Biochemist: The target is a phasin domain-containing protein from Alphaproteobacteria, possibly just one domain of it.

Target sequence: MRRSPRNTLLDAEQHRRNASAFAVRAASTTSVDEQDHFARMARTSELLAKNADWLKSIDGFLADWRPKPTTARSPG

Starting antibody Fv, each chain numbered sequentially: VH: QVQLQQSGPELEKPGASVKISCKASGYTSNDNAINWVKQSHGKSLEWIGLIFPDDGITSYNQKFRGKATLTVDKSSSTAYMDLLSLTSEDSAVYFCARKEPGQNSWKYWGSGTPVTVSS VL: DIELTQSPAIMSASPGEKVTMTCSASSSVEYMHWYQQKSGTSPKRWIYDTSKLSSGVPGRFSGSGSGNSYSLTISSVEAEDDATYYCQQVVDETITFGSGTKVEIK

Predicted starting complex, target first:
Amino acid sequence: MRRSPRNTLLDAEQHRRNASAFAVRAASTTSVDEQDHFARMARTSELLAKNADWLKSIDGFLADWRPKPTTARSPG
Amino acid sequence: QVQLQQSGPELEKPGASVKISCKASGYTSNDNAINWVKQSHGKSLEWIGLIFPDDGITSYNQKFRGKATLTVDKSSSTAYMDLLSLTSEDSAVYFCARKEPGQNSWKYWGSGTPVTVSS
Amino acid sequence: DIELTQSPAIMSASPGEKVTMTCSASSSVEYMHWYQQKSGTSPKRWIYDTSKLSSGVPGRFSGSGSGNSYSLTISSVEAEDDATYYCQQVVDETITFGSGTKVEIK
């Protein structure tokens, strides 16, 4: 069974922990190819953490925003 | 030939902070992390954490989270370690070190920075 | 974390003696590295990948072991071997050092 590769529902802290773990693996391997692989995974995990922060900030913005009582409709 | 030049000895009081540096020269730097270790009073070496100079990605020994903060200045090829809220337990010599490509042993070591926290 | 236990903590030897020190890991590791540190200086990589000698390391040094048990041997010690030797492992997302074996040459 495989998880979706686009699972951005993990919180930013978990993605940062993943980035940290991949960074240590990149620093610990004796293979240049594996070093490149783990370094890329660390960067990807860092980007996923930023995406999670972004999604969380959007949720906060949307929670504060609501349509005006003048019958205006939100764009769909 | 790779050289790691560390900043000089520090004497501080409890509660203070100190920032020590590790400047790299003579290396093709982008792909190798800079590791930091602590050596207390002729005791064993403890790994503090690492930082990749290219993107600043860090990893810390959990024991040193909140105590040590690692940063880099890419324009000067210098890595920094900040030690916060110093106590006498932080008195040690601190080393930076790097591996070479294709290895996970550390070939290159800085000269060490003694930090003394008076109690 | 993997703990590395070095034995003995301190040993004395006379020139020409064979000495062996050990490094025991709490969990199996693939490689062991060894560093020599003389008083007041930085560690120097001495043996890496368990058995490979760093450049300039005399042939009287050797390393061996696997899994949980590793050793460093000096076949015939010389005065310049007076130092502390540390083992290190780096393969399990953690980086740890042994407590050191101090070798004193009489």
């Amino acid at each position: 069974m495989r998880r979706s590769p686009r699972n951005t529902l993990l919180d930013a802290e978990q993605h940062r922990r993943n980035a940290s773990a991949f960074a240590v693996r990149a620093a610990s391997t004796t293979s240049v190819d594996e070093q490149d692989h783990f370094a890329r995974m660390a960067r990807t995990s860092e980007l996923l953490a930023k995406n999670a922060d972004w999604l969380k900030s959007i949720d906060g913005f949307l929670a504060d925003w609501r349509p005006k009582p003048t019958t205006a409709r939100s764009p769909g | 030939q790779v050289q790691l030049q560390q900043s000089g000895p520090e004497l501080e009081k409890p509660g203070a902070s100190v920032k020590i540096s590790c400047k790299a020269s003579g290396y093709t730097s982008n792909d190798n992390a800079i590791n930091w270790v602590k050596q207390s009073h002729g005791k064993s070496l403890e790994w503090i954490g690492l930082i990749f100079p290219d993107d600043g990605i860090t990893s810390y020994n959990q024991k040193f989270r909140g105590k040590a903060t690692l940063t880099v200045d890419k324009s000067s090829s210098t890595a920094y370690m900040d030690l916060l809220s110093l106590t006498s337990e932080d008195s040690a010599v601190y080393f930076c070190a790097r591996k070479e490509p294709g290895q996970n042993s550390w070939k290159y070591w800085g000269s060490g920075t003694p930090v003394t926290v008076s109690s | 974390d993997i703990e590395l236990t070095q034995s003995p903590a301190i040993m004395s030897a006379s020139p020409g003696e064979k000495v062996t020190m050990t490094c025991s890991a709490s969990s199996s590791v693939e490689y062991m590295h060894w560093y020599q540190q003389k008083s007041g200086t930085s560690p120097k990589r001495w043996i890496y990948d368990t058995s490979k000698l760093s450049s300039g390391v005399p042939g009287r040094f050797s390393g061996s072991g696997s899994g949980n048990s590793y050793s460093l041997t000096i076949s015939s010690v010389e005065a310049e071997d007076d130092a502390t030797y540390y083992c290190q492992q780096v393969v399990d997302e953690t980086i740890t050092f042994g407590s050191g074996t101090k070798v004193e040459i009489k």

Structural biologist: All the structures and binding effects here are computed, not measured.

Biochemist: Is arginine in place of heavy-chain Ser59, in CDR-H2, predicted to improve on the starting design?

Structural biologist: No, it's a step backward. Neither version has a reliably placed complex, so contacts can't explain why. The start remains the running best.

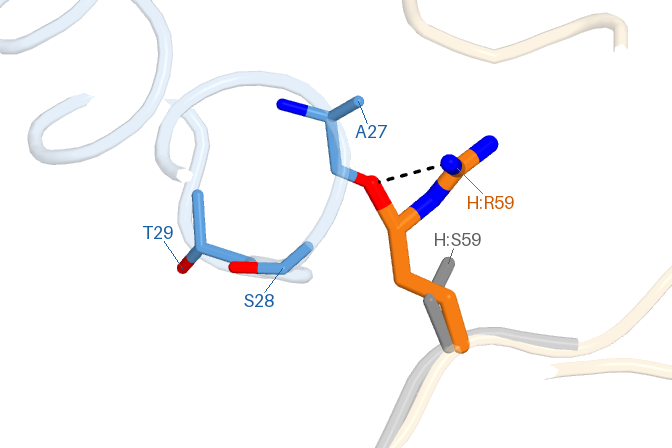
Arginine in place of heavy-chain Ser59 near target Ala27, Ser28 and Thr29, with the old binder laid onto the new pose (old side chain gray, new orange, target residues blue). Dashes in these pictures mark polar contacts in a single prediction; the text counts only contacts that most of the models share.

Biochemist: Is aspartate in place of light-chain Thr94, in CDR-L3, an improvement?

Structural biologist: No, it's predicted to be worse, and is dropped. It adds negative charge to an already acidic loop, but the docking stays too uncertain to blame that.

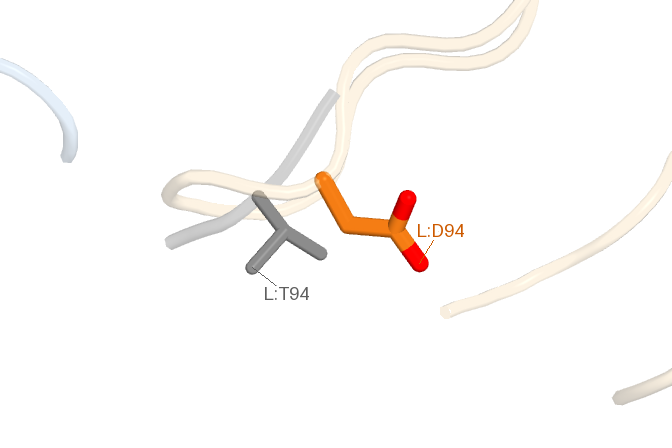
Aspartate in place of light-chain Thr94, with no target residue close enough to draw.

Biochemist: What is the net effect of glycine in place of heavy-chain Ser59, plus tyrosine in place of light-chain Glu93?

Structural biologist: Essentially none is predicted, so neither stays. A pose does emerge, but the glycine only grazes target Ser20, Ala23 and Val24, and the tyrosine only brushes target Ala21, Val24 and Arg25.

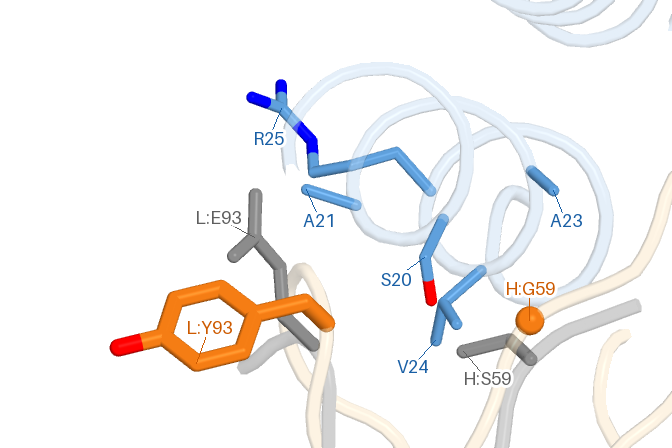
Glycine in place of heavy-chain Ser59 and tyrosine in place of light-chain Glu93, with target Ser20, Ala21, Ala23, Val24 and Arg25.

Biochemist: Which way does affinity move with threonine in place of heavy-chain Gly102 and proline in place of heavy-chain Asn104, both in CDR-H3?

Structural biologist: Probably neither way, in the predictions. The proline rests against target Ser28 and the threonine skims target Thr30, but that isn't enough to displace the start.

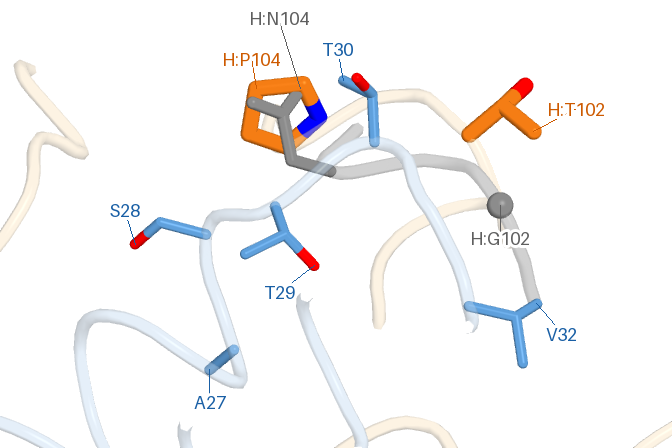
Threonine in place of heavy-chain Gly102 and proline in place of heavy-chain Asn104, with target Ala27 through Thr30 and Val32.

Biochemist: True or false: isoleucine in place of heavy-chain Phe52, with serine in place of light-chain Val91, would outperform the running best.

Structural biologist: True, by a large predicted margin, and this becomes the running best. The previously uncertain complex settles, with the isoleucine against target Ala23 and the serine lightly touching target Val24 and Ser28. Smaller side chains may let that helix approach more closely, though I can't divide the credit.

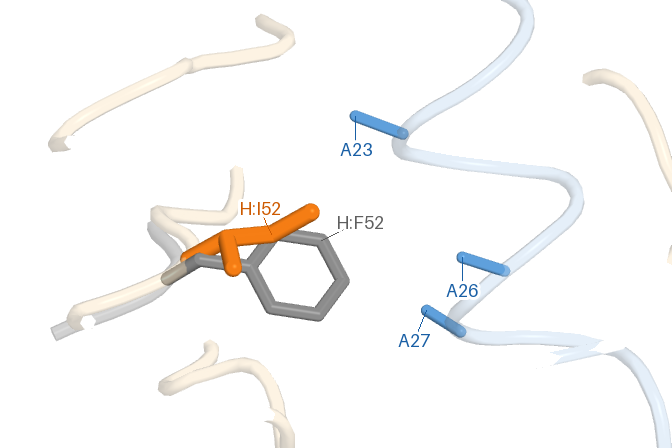
Isoleucine in place of heavy-chain Phe52, with target Ala23, Ala26 and Ala27.

Biochemist: Do tryptophan in place of heavy-chain Asp31, in CDR-H1, and glutamine in place of heavy-chain Gly102 improve the prediction?

Structural biologist: No, it's roughly equal, and neither is kept. The aspartate sits near the like charge of target Asp36 and has a backbone hydrogen bond to target Gln35. Tryptophan instead lies against target Ala39 and Arg40, while the glutamine firms up a faint contact with target Val32. Heavy-chain Asn32 also loses its bond to that Gln35, so better packing may be offset by lost polar contacts.

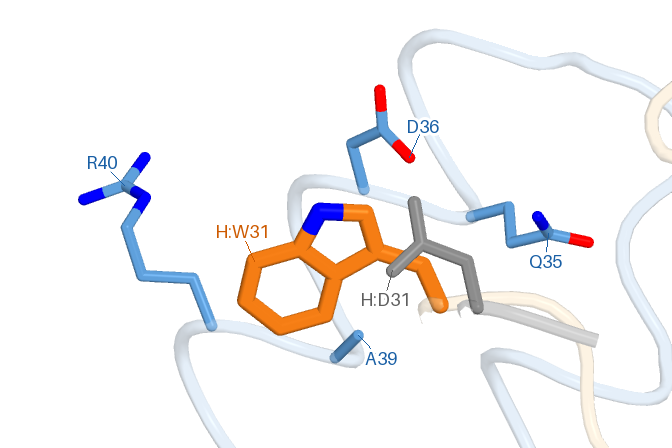
Tryptophan in place of heavy-chain Asp31, with target Gln35, Asp36, Ala39 and Arg40.

Biochemist: Is the mutant with alanine in place of heavy-chain Asn104 any better?

Structural biologist: No, it's predicted to be on par, so asparagine stays. Alanine retains contact with target Ser28 but gives up the hydrogen bond to its backbone and the contact with target Thr30. A new bond from the heavy-chain Gly102 backbone to target Gln35 may compensate.

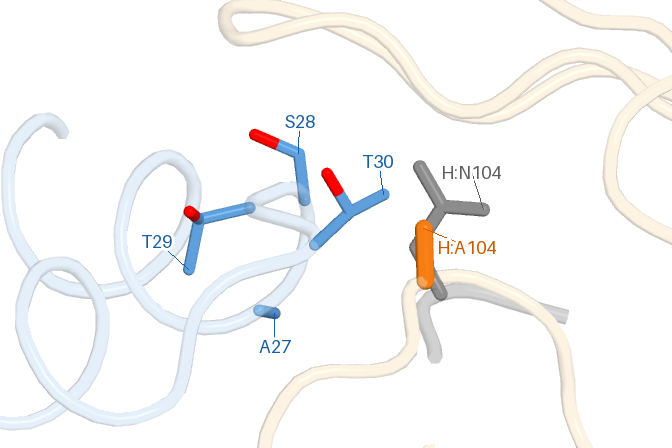
Alanine in place of heavy-chain Asn104, with target Ala27 through Thr30.

Biochemist: What is the net effect of asparagine in place of heavy-chain Lys99 and phenylalanine in place of heavy-chain Gly102?

Structural biologist: A large predicted loss; both are discarded. The lysine lies along target Ala27 and hydrogen-bonds to target Gln35, whereas the mutant has no dependable pose. Asparagine may be too short, or the ring may crowd target Thr30 and Val32, which the glycine just grazes.

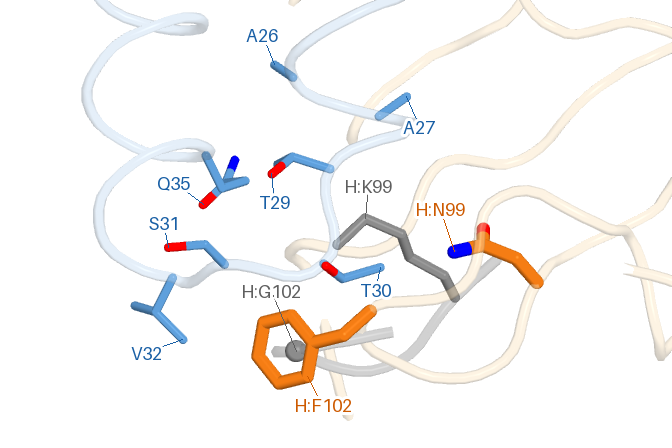
Asparagine in place of heavy-chain Lys99 and phenylalanine in place of heavy-chain Gly102, with target residues including Ala27, Thr30, Val32 and Gln35.

Biochemist: Which way does serine in place of heavy-chain Ile52 shift affinity?

Structural biologist: Expected affinity is about unchanged, and isoleucine stays. Serine gives up the contact with target Ala23 and makes no lasting replacement. So the earlier gain may owe more to removing phenylalanine, or to light-chain Ser91, than to isoleucine's own packing.

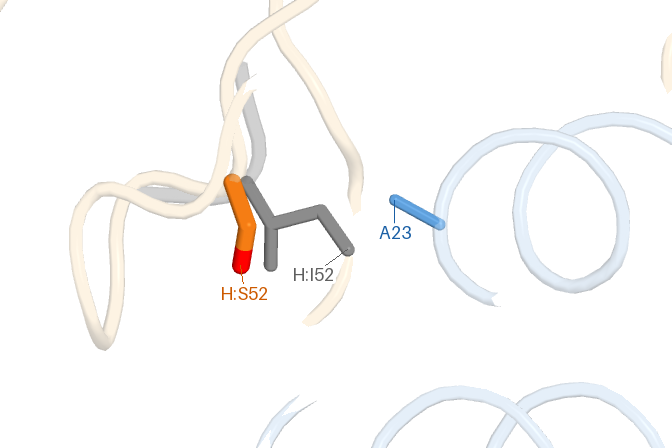
Serine in place of heavy-chain Ile52, with target Ala23.

Biochemist: True or false: isoleucine in place of heavy-chain Gly102 would beat the running best.

Structural biologist: False, it's predicted to underperform, so glycine stays. Isoleucine merely brushes target Thr30 and loses the slight contact with target Val32. The light-chain Ser91 backbone gains a hydrogen bond to target Ser28, but heavy-chain Asn32 loses its bond to target Gln35. Branched, hydrophobic bulk may suit this loop poorly, though threonine and glutamine are tolerated in paired changes.

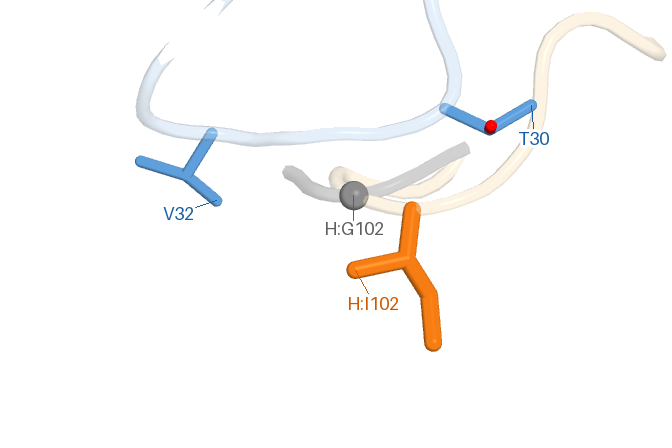
Isoleucine in place of heavy-chain Gly102, with target Thr30 and Val32.

Biochemist: Are proline in place of light-chain Asp92 and serine in place of light-chain Thr94 predicted to help?

Structural biologist: Yes, they're an improvement, and both enter the running best. The aspartate contacts target Arg25; proline reaches target Ser28 as well. Serine drops threonine's faint touch on target Val24. The backbones of heavy-chain Gly102 and light-chain Ser91 gain hydrogen bonds to target Gln35 and Ser28, respectively, while CDR-H2 loses some contacts with target Ser20, Ala23 and Arg43. The pair may reseat the loops more favorably.

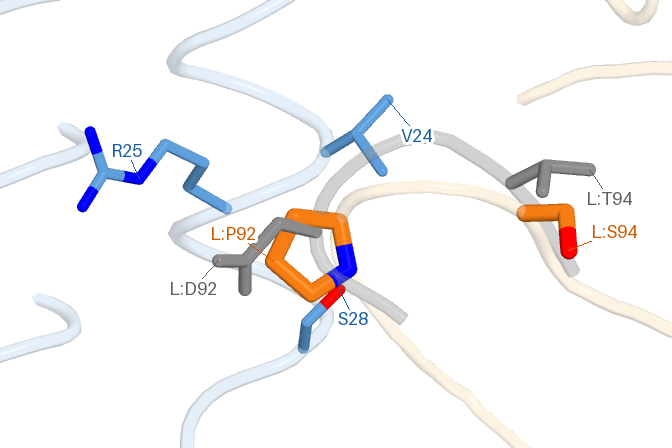
Proline in place of light-chain Asp92 and serine in place of light-chain Thr94, with target Val24, Arg25 and Ser28.

Biochemist: Is arginine in place of heavy-chain Lys99 an improvement?

Structural biologist: Yes, a predicted improvement, and it's carried forward. Arginine gives up lysine's contact with target Ala27, but lies against target Gln35 while still hydrogen-bonding to it. The heavy-chain Gln103 backbone also bonds to that glutamine, as heavy-chain Asn32 lets go. The flat guanidinium group plausibly suits an amide, offering both hydrogen-bond donors and a surface to lean on.

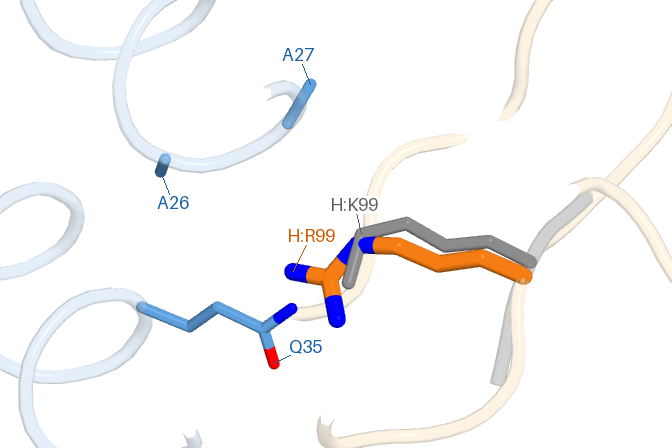
Arginine in place of heavy-chain Lys99, with target Ala26, Ala27 and Gln35.

Biochemist: What is the net effect of histidine in place of both heavy-chain Asp55 and heavy-chain Asn104?

Structural biologist: A large loss in predicted binding, so neither survives. The aspartate forms a salt bridge with target Arg43, and the asparagine fits against target Ser28 and Thr30; with the histidines, no trustworthy pose remains. Since alanine is tolerated at 104, ring bulk or the missing charge seems likelier than the lost asparagine bond, but the changes aren't separated.

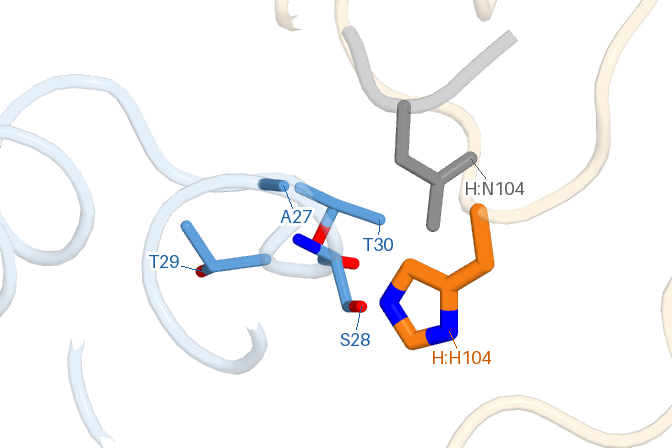
Histidine in place of heavy-chain Asn104, with target Ala27 through Thr30.

Biochemist: Which way does alanine in place of light-chain Pro92 move affinity?

Structural biologist: Neither way appreciably, as modelled, and proline stays. Its snug contacts with target Arg25 and Ser28 become glancing ones, and heavy-chain Leu50 slips off target Val24. Proline's ring therefore seems inessential; the earlier gain may reflect removing aspartate, or adding light-chain Ser94.

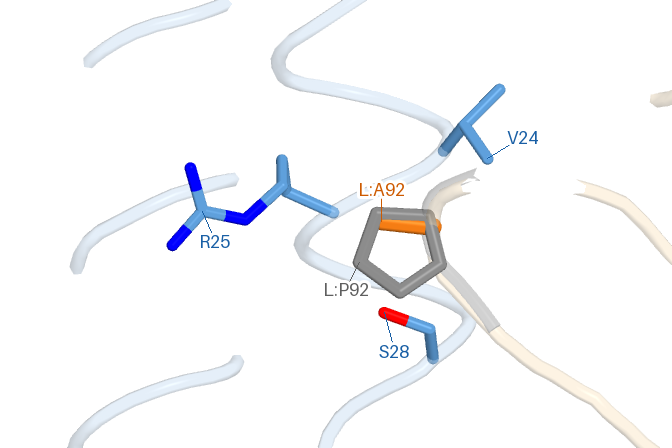
Alanine in place of light-chain Pro92, with target Val24, Arg25 and Ser28.

Biochemist: True or false: glycine in place of heavy-chain Asp55, with leucine in place of heavy-chain Pro101, would outperform the running best.

Structural biologist: False, they're predicted to tie, and neither is adopted. Glycine forfeits the salt bridge to target Arg43 and only skims target Glu46, but heavy-chain Asp54 and Ile57 move against that arginine. Leucine presses on target Val32, which proline only brushes. The bridge looks replaceable, so its loss alone probably doesn't explain the histidine mutant.

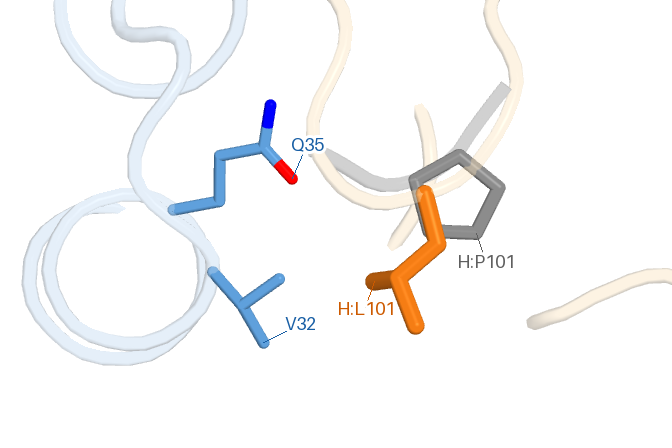
Leucine in place of heavy-chain Pro101, with target Val32 and Gln35.

Biochemist: Which design comes out best overall?

Structural biologist: The one with heavy-chain Ile52 and Arg99 and light-chain Ser91, Pro92 and Ser94. It's predicted to bind far better than the start, with a moderately confident interface.

Final sequence: VH: QVQLQQSGPELEKPGASVKISCKASGYTSNDNAINWVKQSHGKSLEWIGLIIPDDGITSYNQKFRGKATLTVDKSSSTAYMDLLSLTSEDSAVYFCARREPGQNSWKYWGSGTPVTVSS VL: DIELTQSPAIMSASPGEKVTMTCSASSSVEYMHWYQQKSGTSPKRWIYDTSKLSSGVPGRFSGSGSGNSYSLTISSVEAEDDATYYCQQVSPESITFGSGTKVEIK

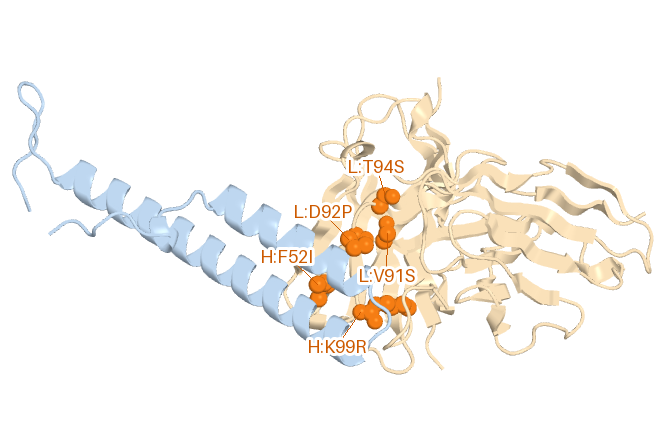
The whole final complex, target pale blue and binder pale orange, with side chains that differ from the start as orange spheres.

Biochemist: So what does this target want from a binder?

Structural biologist: The predictions favor hydrogen bonds around target Gln35, from a long donor at heavy-chain 99, best of those tried as arginine, and from the backbones of heavy-chain Gly102 and Gln103. Target Ser28 is cradled by heavy-chain Asn104 and light-chain Val90 and Pro92, with light-chain Tyr31 covering target Thr30. Compact side chains appear to suit heavy-chain 104 and light-chain 91 and 92.

In CDR-H2, nonpolar heavy-chain Leu50, Ile52 and Ile57 meet target Val24, Ala23 and Ala19, respectively, though serine also serves at 52. Heavy-chain Thr58 and Ser59 contact target Ser20, and heavy-chain Asp55 supplies the apparently replaceable salt bridge to target Arg43.

The predictions disfavor isoleucine at heavy-chain 102, asparagine at heavy-chain 99 paired with phenylalanine at 102, and histidines together at heavy-chain 55 and 104. Arginine at heavy-chain 59 and aspartate at light-chain 94 also fare worse, though only in the poorly placed starting design. Extra packing bought at the cost of polar contacts tends to bring no predicted gain.